Mutating a minibinder against a Lactobacillaceae HhH-GPD protein

The target is an HhH-GPD domain-containing protein from Lactobacillaceae.

Target sequence: MQLTIRQLYDTMYQTMGPQGWWPADSKWEIILGAILVQNTNWRNVVPALDQLKQQTAFSPQRLHGLTADQLAPLIHSSGFYRNKSKAIAAVFNWLAQYNYDLTHIKTKLGSKLRPALLNIRGIGAETADVFLVYVFDVPIFIADSYARRLFNCLGITSTTYQQLARQVKLPADFSAAEAQEFHGLIDEFGKRYLQSANAWQTSFLAQQHATIKLTPITT

Starting binder sequence: SLKEEIQKDFRKRKRSFFLFIAINSGDDDDDSDSDKKIKEAEEQFEEYKKIYQKEIREIEKNE

This is the structural model for those sequences.
Amino acid sequence: MQLTIRQLYDTMYQTMGPQGWWPADSKWEIILGAILVQNTNWRNVVPALDQLKQQTAFSPQRLHGLTADQLAPLIHSSGFYRNKSKAIAAVFNWLAQYNYDLTHIKTKLGSKLRPALLNIRGIGAETADVFLVYVFDVPIFIADSYARRLFNCLGITSTTYQQLARQVKLPADFSAAEAQEFHGLIDEFGKRYLQSANAWQTSFLAQQHATIKLTPITT
Amino acid sequence: SLKEEIQKDFRKRKRSFFLFIAINSGDDDDDSDSDKKIKEAEEQFEEYKKIYQKEIREIEKNE
């Protein structure tokens, strides 16, 4: 059964229900979690987030007040903590230039927002797109590892984040909330059904012989 | 809105659940009581998630 992106989303939502993703108290915690989860598991991120909460209450002003050297011991459990602490410091220095006004940043930068995020030290394509979707409410597809595995099962070959991200365009009617939920559904689907070929075969998508139909890239 | 408040509350519960699992996994490997606590917490969270999903679908029916 060949599905559009809208139909894939609707099928996953109807079968799995809303997932409640990103689990956080604020958008400031989402920013931290997205940086900290790079090359690790949530199990290692959560203690680091708890330490940052105790030290800063996730105040962006207090987070900006910490140097990379002060951040590093707080986030040690997440691994790669020297690079991650520099990335956190760089992001909050950048946010400080806009007085931490996320709505203003979105409006002012518009199409320049994604390039600006990619220019921040330690922020790659996946993390930038997580920021767009969850922090700035820009509906974009996050082509993370589980998305690449799922789409490969659905007939789309890709080897890199950029290869899949270029092939998948969300429909114009996708809201930011739907883009967030789609990412959450793919994550939970991946944990349940994409750990092995046998697990995939038990999924409701494999049982429907699902394939994906993508809109051709026009430019 | 009521939907947004329910969603926000569930995300906080999920955050607390992840913290509980992280704390109890880290000590770990040698403690079957920790494995039981983790499994029980996972079951309780899945039950709550089903209630949450039912509440959200009820609201969406009336949209």

Every structure and binding effect described here is predicted by computation, not measured.

What happens on mutating the binder's lysine 49 to tyrosine? This second-helix lysine hydrogen-bonds to the target's Gln19 and rests against it.

Prediction: The mutation is predicted to be tolerated, with no real gain. Tyrosine gives up Gln19 but lies against the target's Pro18 and hydrogen-bonds to the backbone of Met16 and Pro18. The binder's Gln53 loses its own bond to Met16, so gains and losses may cancel. The starting design remains the reference, the best design so far, on which each candidate is built and against which it is judged.

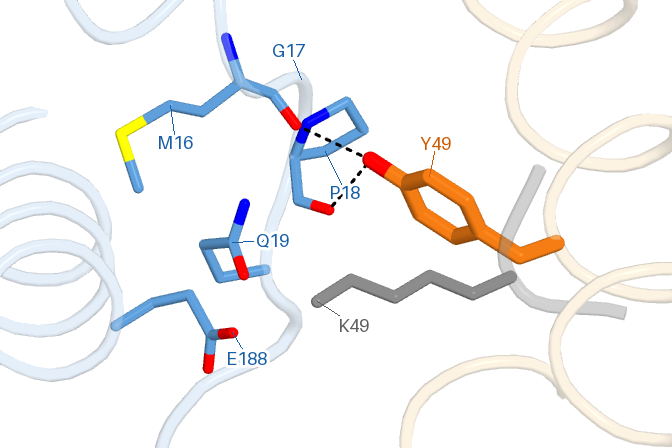
Lysine 49 to tyrosine near the target's Met16, Pro18 and Gln19, with the old side chain gray, the new one orange and target residues blue. The close-ups each come from a single predicted structure, whose polar contacts are dashed; only those that persist from model to model count as bonds in the text.

How does the binder respond to mutating alanine 22 to isoleucine? The alanine, in the first helix, touches the target's Val46.

Prediction: This candidate is a far poorer predicted binder and is dropped. It has no reliable modelled position on the target, so its contacts cannot be read. A bulky, branched side chain may not fit where a methyl group sat.

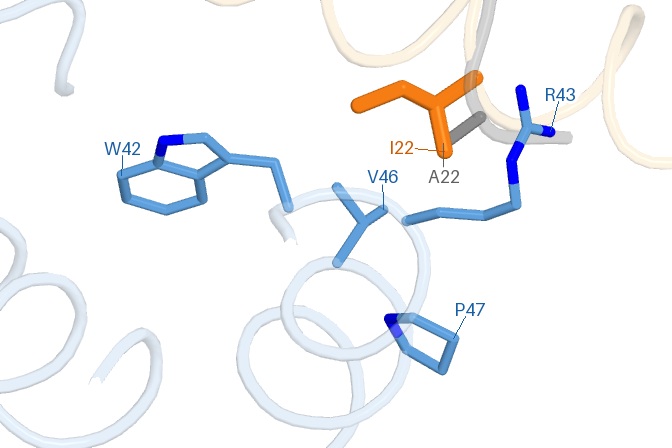
Alanine 22 to isoleucine, with the target's Trp42, Arg43, Val46 and Pro47.

What about mutating leucine 19 to isoleucine? This first-helix leucine lies against the target's Val46 and Asp50.

Prediction: The mutation is expected to help, and the candidate becomes the reference. Isoleucine keeps Val46 and leaves Asp50, while the backbone of the binder's Ser25 gains a hydrogen bond to the target's Arg43. Branching closer to the backbone may keep the nonpolar side chain on the valine and away from a charged group that prefers water.

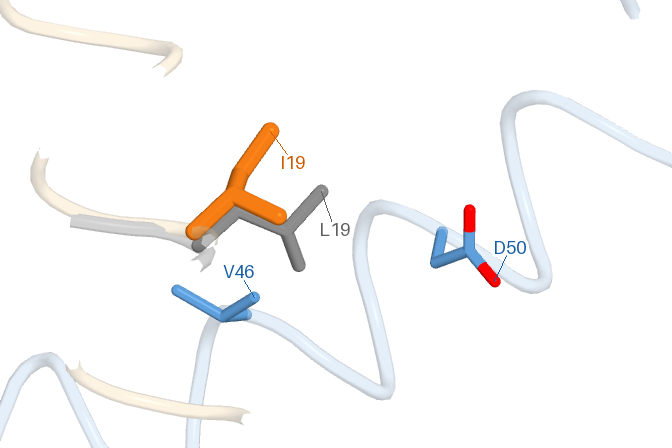
Leucine 19 to isoleucine, with the target's Val46 and Asp50.

What follows from mutating phenylalanine 10 to tyrosine and phenylalanine 18 to methionine? Both are in the first helix, where Phe10 touches the target's Gly20 and Phe18 covers its Trp21 and Pro23.

Prediction: The pair is predicted to be damaging and is not kept. Tyr10 still touches Gly20, while Met18 keeps Pro23 and trades Trp21 for Trp42. The binder's Lys49 also stops resting against the target's Gln19. Either the added hydroxyl or the flexible methionine could be responsible.

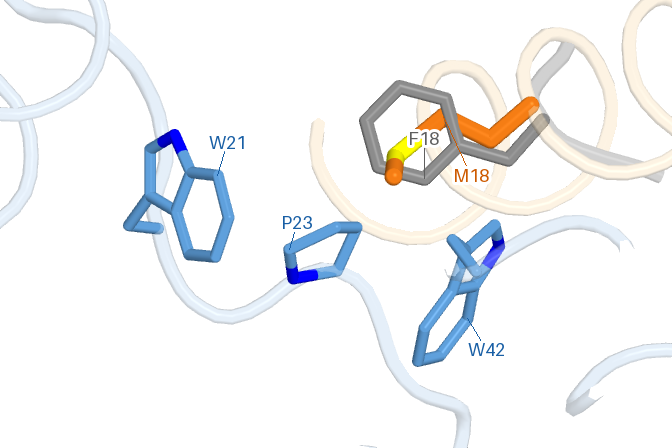
Phenylalanine 18 to methionine, with the target's Trp21, Pro23 and Trp42.

How does a candidate fare with phenylalanine 18 to leucine and aspartate 35 to lysine? Phe18 sits on the target's Trp21 and Pro23, while Asp35, in the second helix, makes no lasting contact with the target.

Prediction: It is a better predicted binder, and both mutations enter the reference. Leu18 keeps Pro23 without Trp21, and Lys35 stays clear of the target. A compact leucine may suit the proline surface, or lysine may ease repulsion in an aspartate-rich stretch of the binder. Neither mutation is tested alone, so the credit cannot be assigned.

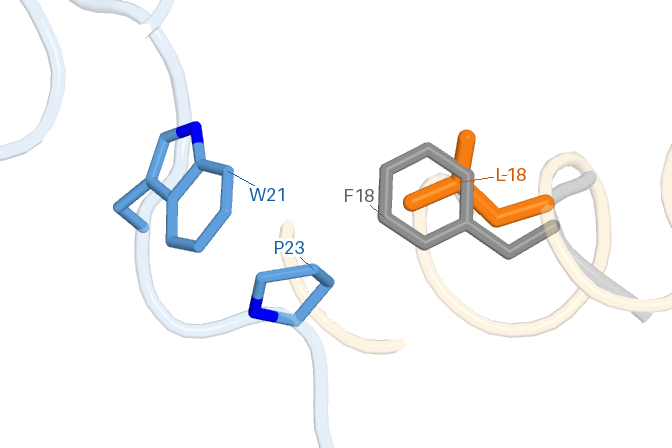
Phenylalanine 18 to leucine, with the target's Trp21 and Pro23.

What is the effect of mutating lysine 14 to tyrosine and glutamate 60 to methionine? Lys14, in the first helix, forms a salt bridge with the target's Glu188, hydrogen-bonds to the Gln19 backbone and touches Pro23. Glu60, in the second helix, hydrogen-bonds to the target's Tyr13 and leans on it.

Prediction: Together they are expected to hurt badly, and the reference stands. Tyr14 keeps Pro23 and hydrogen-bonds to Glu188, but the charge pairing and the backbone bond are gone. Met60 only grazes Tyr13. Lost polar interactions at either site, or both, could explain the decline.

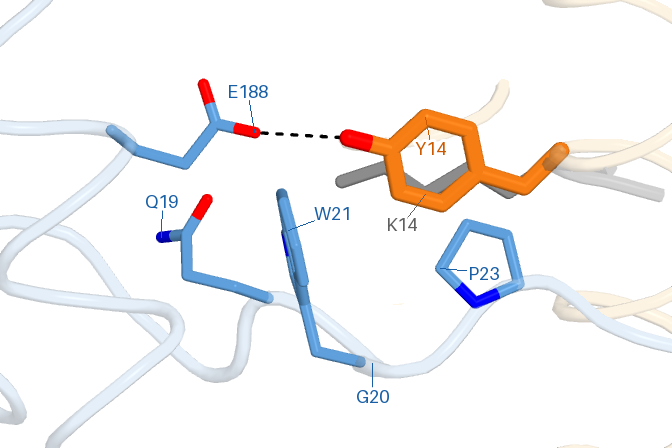
Lysine 14 to tyrosine, with the target's Gln19, Pro23 and Glu188.

What does mutating aspartate 27 to serine do? The aspartate lies in the loop between the binder's helices and has no stable contact with the target.

Prediction: The mutation is predicted to be tolerated but brings no benefit, so it is not adopted. Serine makes no stable contact either, and probably just replaces one water-exposed polar group with another.

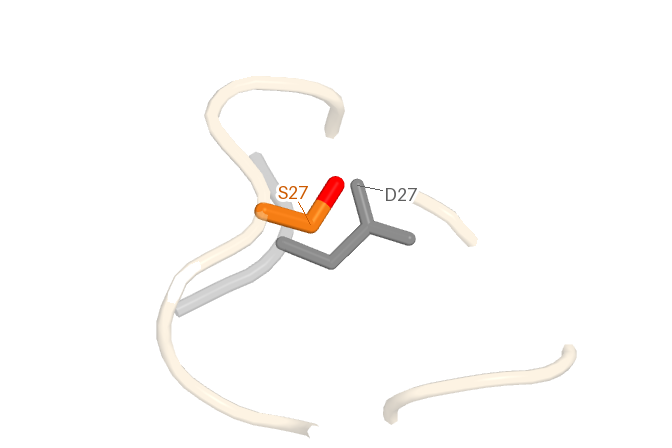
Aspartate 27 to serine, with no target residue close enough to be drawn.

And what of mutating aspartate 31 to serine? This loop residue also stays off the target.

Prediction: Predicted binding is essentially unchanged, and the reference stays. The serine does not engage the target, which suggests that a single negative charge here matters little.

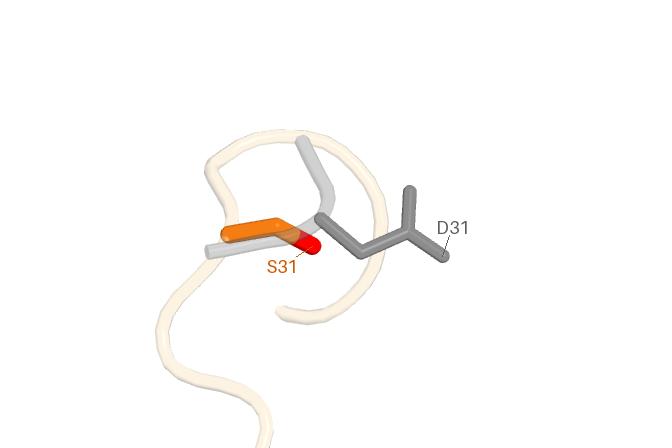
Aspartate 31 to serine, with no target residue near enough to show.

What comes of mutating isoleucine 56 to alanine? The isoleucine projects from the second helix onto the target's Pro18.

Prediction: The candidate is a much poorer predicted binder and is set aside. Alanine no longer holds any contact with the target. The binder's Arg11 gains hydrogen bonds to the target's Gln180 and the Trp21 backbone, and its Phe10 reaches Gln19, but these do not compensate. Nonpolar cover over the proline ring appears to be important.

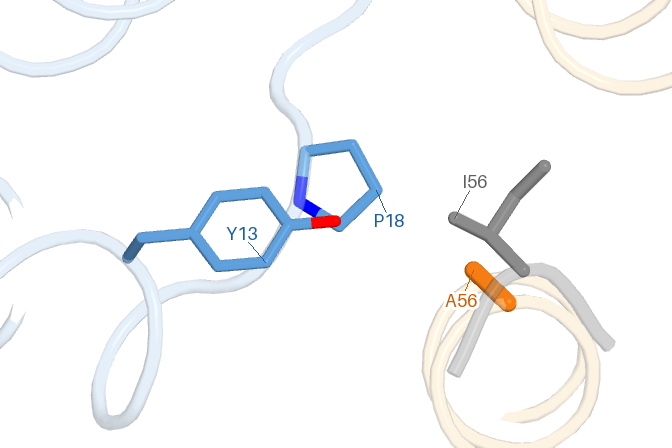
Isoleucine 56 to alanine, with the target's Tyr13 and Pro18.

How does mutating glutamate 60 to glutamine turn out? The glutamate both hydrogen-bonds to the target's Tyr13 and lies against it.

Prediction: This mutation is expected to hurt and is discarded. Glutamine keeps the hydrogen bond but loses the close packing. The two side chains are similar in size, so the charged carboxylate may be the stronger partner for the tyrosine hydroxyl, holding the side chain in place.

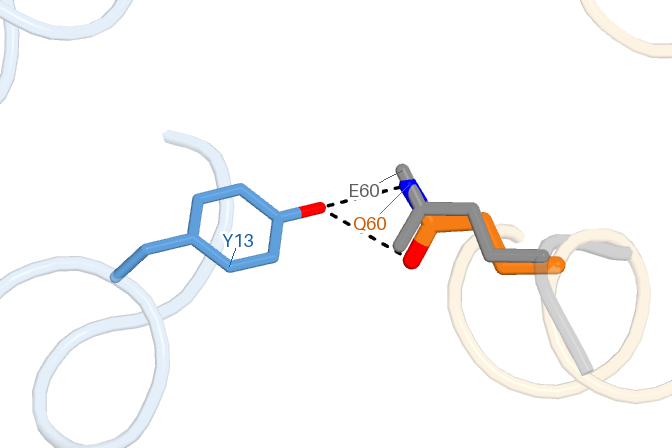
Glutamate 60 to glutamine, with the target's Tyr13.

What happens with arginine 15 to leucine? This first-helix arginine stretches over the target's Pro23 and Ala24 and forms salt bridges with Asp25 and Glu29, although it is also near the positively charged Lys53.

Prediction: The mutation is predicted to be damaging, so Arg15 stays. Leucine retains Pro23 and Ala24 but cannot pair with the acidic residues. Losing the salt bridges seems to cost more than any relief from repulsion by Lys53.

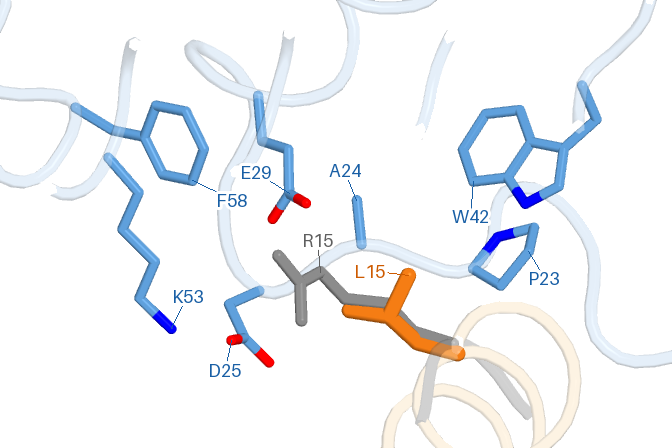
Arginine 15 to leucine, with the target's Pro23, Ala24, Asp25, Glu29 and Lys53.

What results from mutating arginine 11 to methionine and glutamate 60 to isoleucine? Arg11, in the first helix, rests on the target's Gly20, and Glu60 is bonded to its Tyr13.

Prediction: The combination is expected to hurt severely and is not carried forward. The binder's placement becomes too uncertain to describe contacts. Both mutations replace a charged side chain with a nonpolar one, and isoleucine cannot hydrogen-bond to the tyrosine hydroxyl, but their effects cannot be separated.

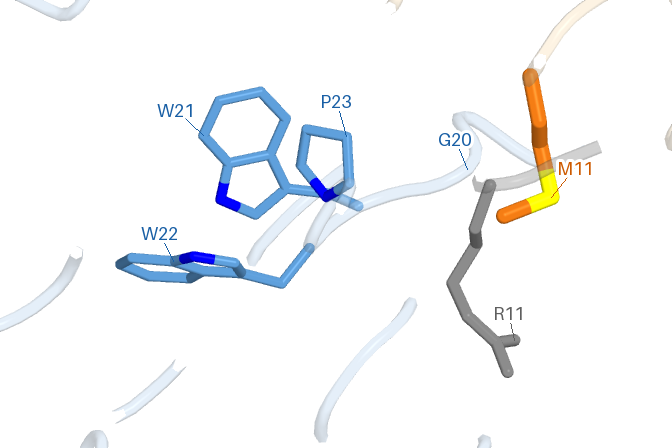
Arginine 11 to methionine, with the target's Gly20, Trp21, Trp22 and Pro23.

How does the binder take glutamine 53 to phenylalanine? This second-helix glutamine hydrogen-bonds to the backbone of the target's Met16 and Pro18 and nestles against Gly17 and Pro18.

Prediction: The result is a poorer predicted binder, and the reference is unchanged. The ring touches the target's Tyr13, Gln14, Gly17 and Pro18 but cannot make the backbone bonds. The binder's Ile56 also loses its packing on Pro18, as does Glu60 on Tyr13. The broader contact apparently comes at the expense of useful neighbours.

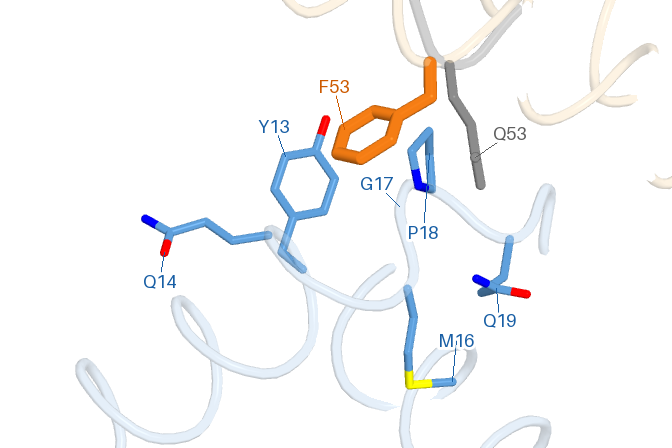
Glutamine 53 to phenylalanine, with the target's Tyr13, Gln14, Met16, Gly17 and Pro18.

What about mutating arginine 11 to histidine? The arginine's contact with the target is at Gly20.

Prediction: This is predicted to be highly damaging, and Arg11 is retained. Histidine still touches Gly20, so its own contact does not explain the result. The binder's Arg15 loses its packing against the target's Pro23 and Asp25, hinting that position 11 affects how the first helix sits.

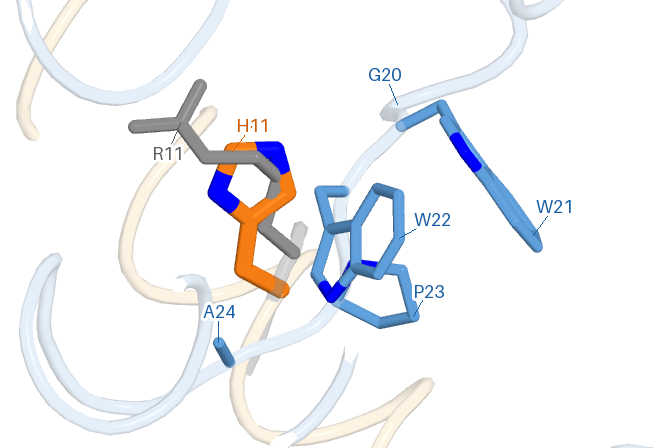
Arginine 11 to histidine, with the target's Gly20, Trp21 and Pro23.

What follows from mutating serine 25 to asparagine and glutamate 60 to aspartate? Ser25, at the end of the first helix, only brushes the target's Arg43 in the reference, while Glu60 bonds to and leans on its Tyr13.

Prediction: The pair is expected to hurt and is left behind. Asn25 likewise only brushes Arg43. Asp60 keeps the hydrogen bond but loses the packing, as glutamine did. Its shorter reach is a plausible cause, though a contribution from Asn25 cannot be excluded.

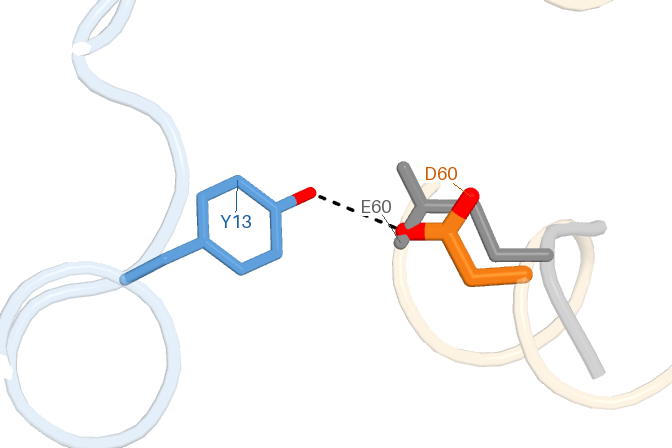
Glutamate 60 to aspartate, with the target's Tyr13.

What does mutating arginine 15 to serine do? The arginine spans the target's Pro23 and Ala24 and pairs with its Asp25 and Glu29.

Prediction: This candidate is a far poorer predicted binder and is dropped. Serine touches only Pro23, and the binder shifts on the target. Leucine also loses the salt bridges but keeps Ala24 and costs less, suggesting that both the charge and the long nonpolar stem of arginine contribute.

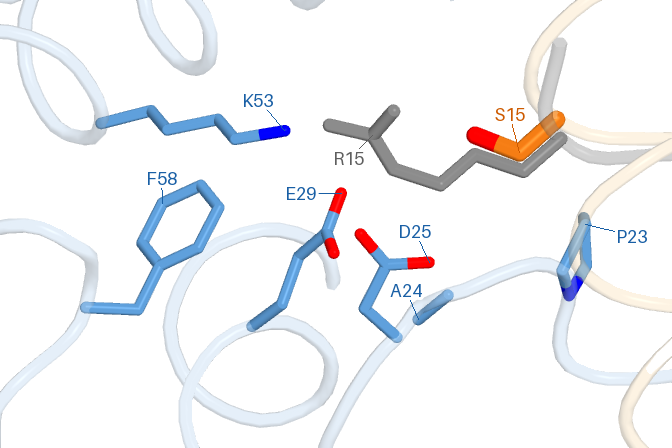
Arginine 15 to serine, with the target's Pro23, Ala24, Asp25 and Glu29.

What is the effect of mutating arginine 57 to phenylalanine? This second-helix arginine hydrogen-bonds to the backbone of the target's Tyr13 and Gln14 and touches Gln14.

Prediction: The mutation is predicted to be advantageous and joins the reference. Phenylalanine gives up the hydrogen bonds and settles against the target's Tyr13, Gly17 and Pro18, a surface that probably suits a flat nonpolar ring. Unlike phenylalanine at position 53, it leaves the contacts of the binder's Gln53, Ile56 and Glu60 intact.

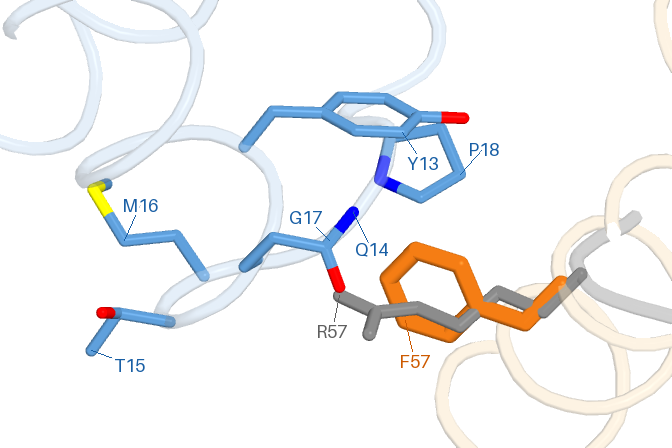
Arginine 57 to phenylalanine, with the target's Tyr13, Gln14, Gly17 and Pro18.

This candidate is the best overall, a far better predicted binder than the start, with a confidently modelled interface. It carries phenylalanine 18 to leucine, leucine 19 to isoleucine, aspartate 35 to lysine and arginine 57 to phenylalanine.

Final binder sequence: SLKEEIQKDFRKRKRSFLIFIAINSGDDDDDSDSKKKIKEAEEQFEEYKKIYQKEIFEIEKNE

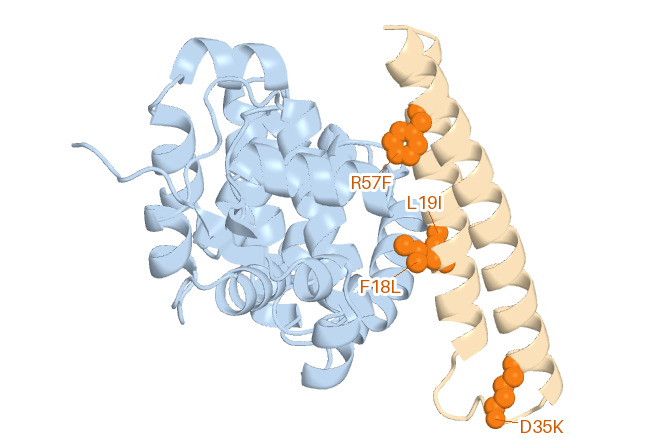
The whole final complex, with the target pale blue, the binder pale orange and side chains that differ from the start as orange spheres.

The predictions favor a binder that grips the target's loop from Gly17 to Asp25 with both helices. On the second helix, they favor nonpolar Ile56 and aromatic Phe57 over the target's Pro18, with Gln53 hydrogen-bonding to the neighbouring backbone. Glu60 appears to offer the right length and charge for the target's Tyr13.

On the first helix, they favor long, positive side chains: Arg15 for the target's Asp25 and Glu29, Arg11 beside Gly20 and, less certainly, Lys14 for Glu188. Modest nonpolar side chains complete this face, with Ile19 and a small Ala22 on the target's Val46, and Leu18 on Pro23 and Trp42, though Leu18 is supported only together with Lys35.

The predictions disfavor enlarging the binder's position 22, shrinking position 56, removing the charge at 15 or 60, placing histidine at 11, and putting a ring in place of Gln53. The substitutions tried at position 49 and at loop positions 27 and 31 make little predicted difference.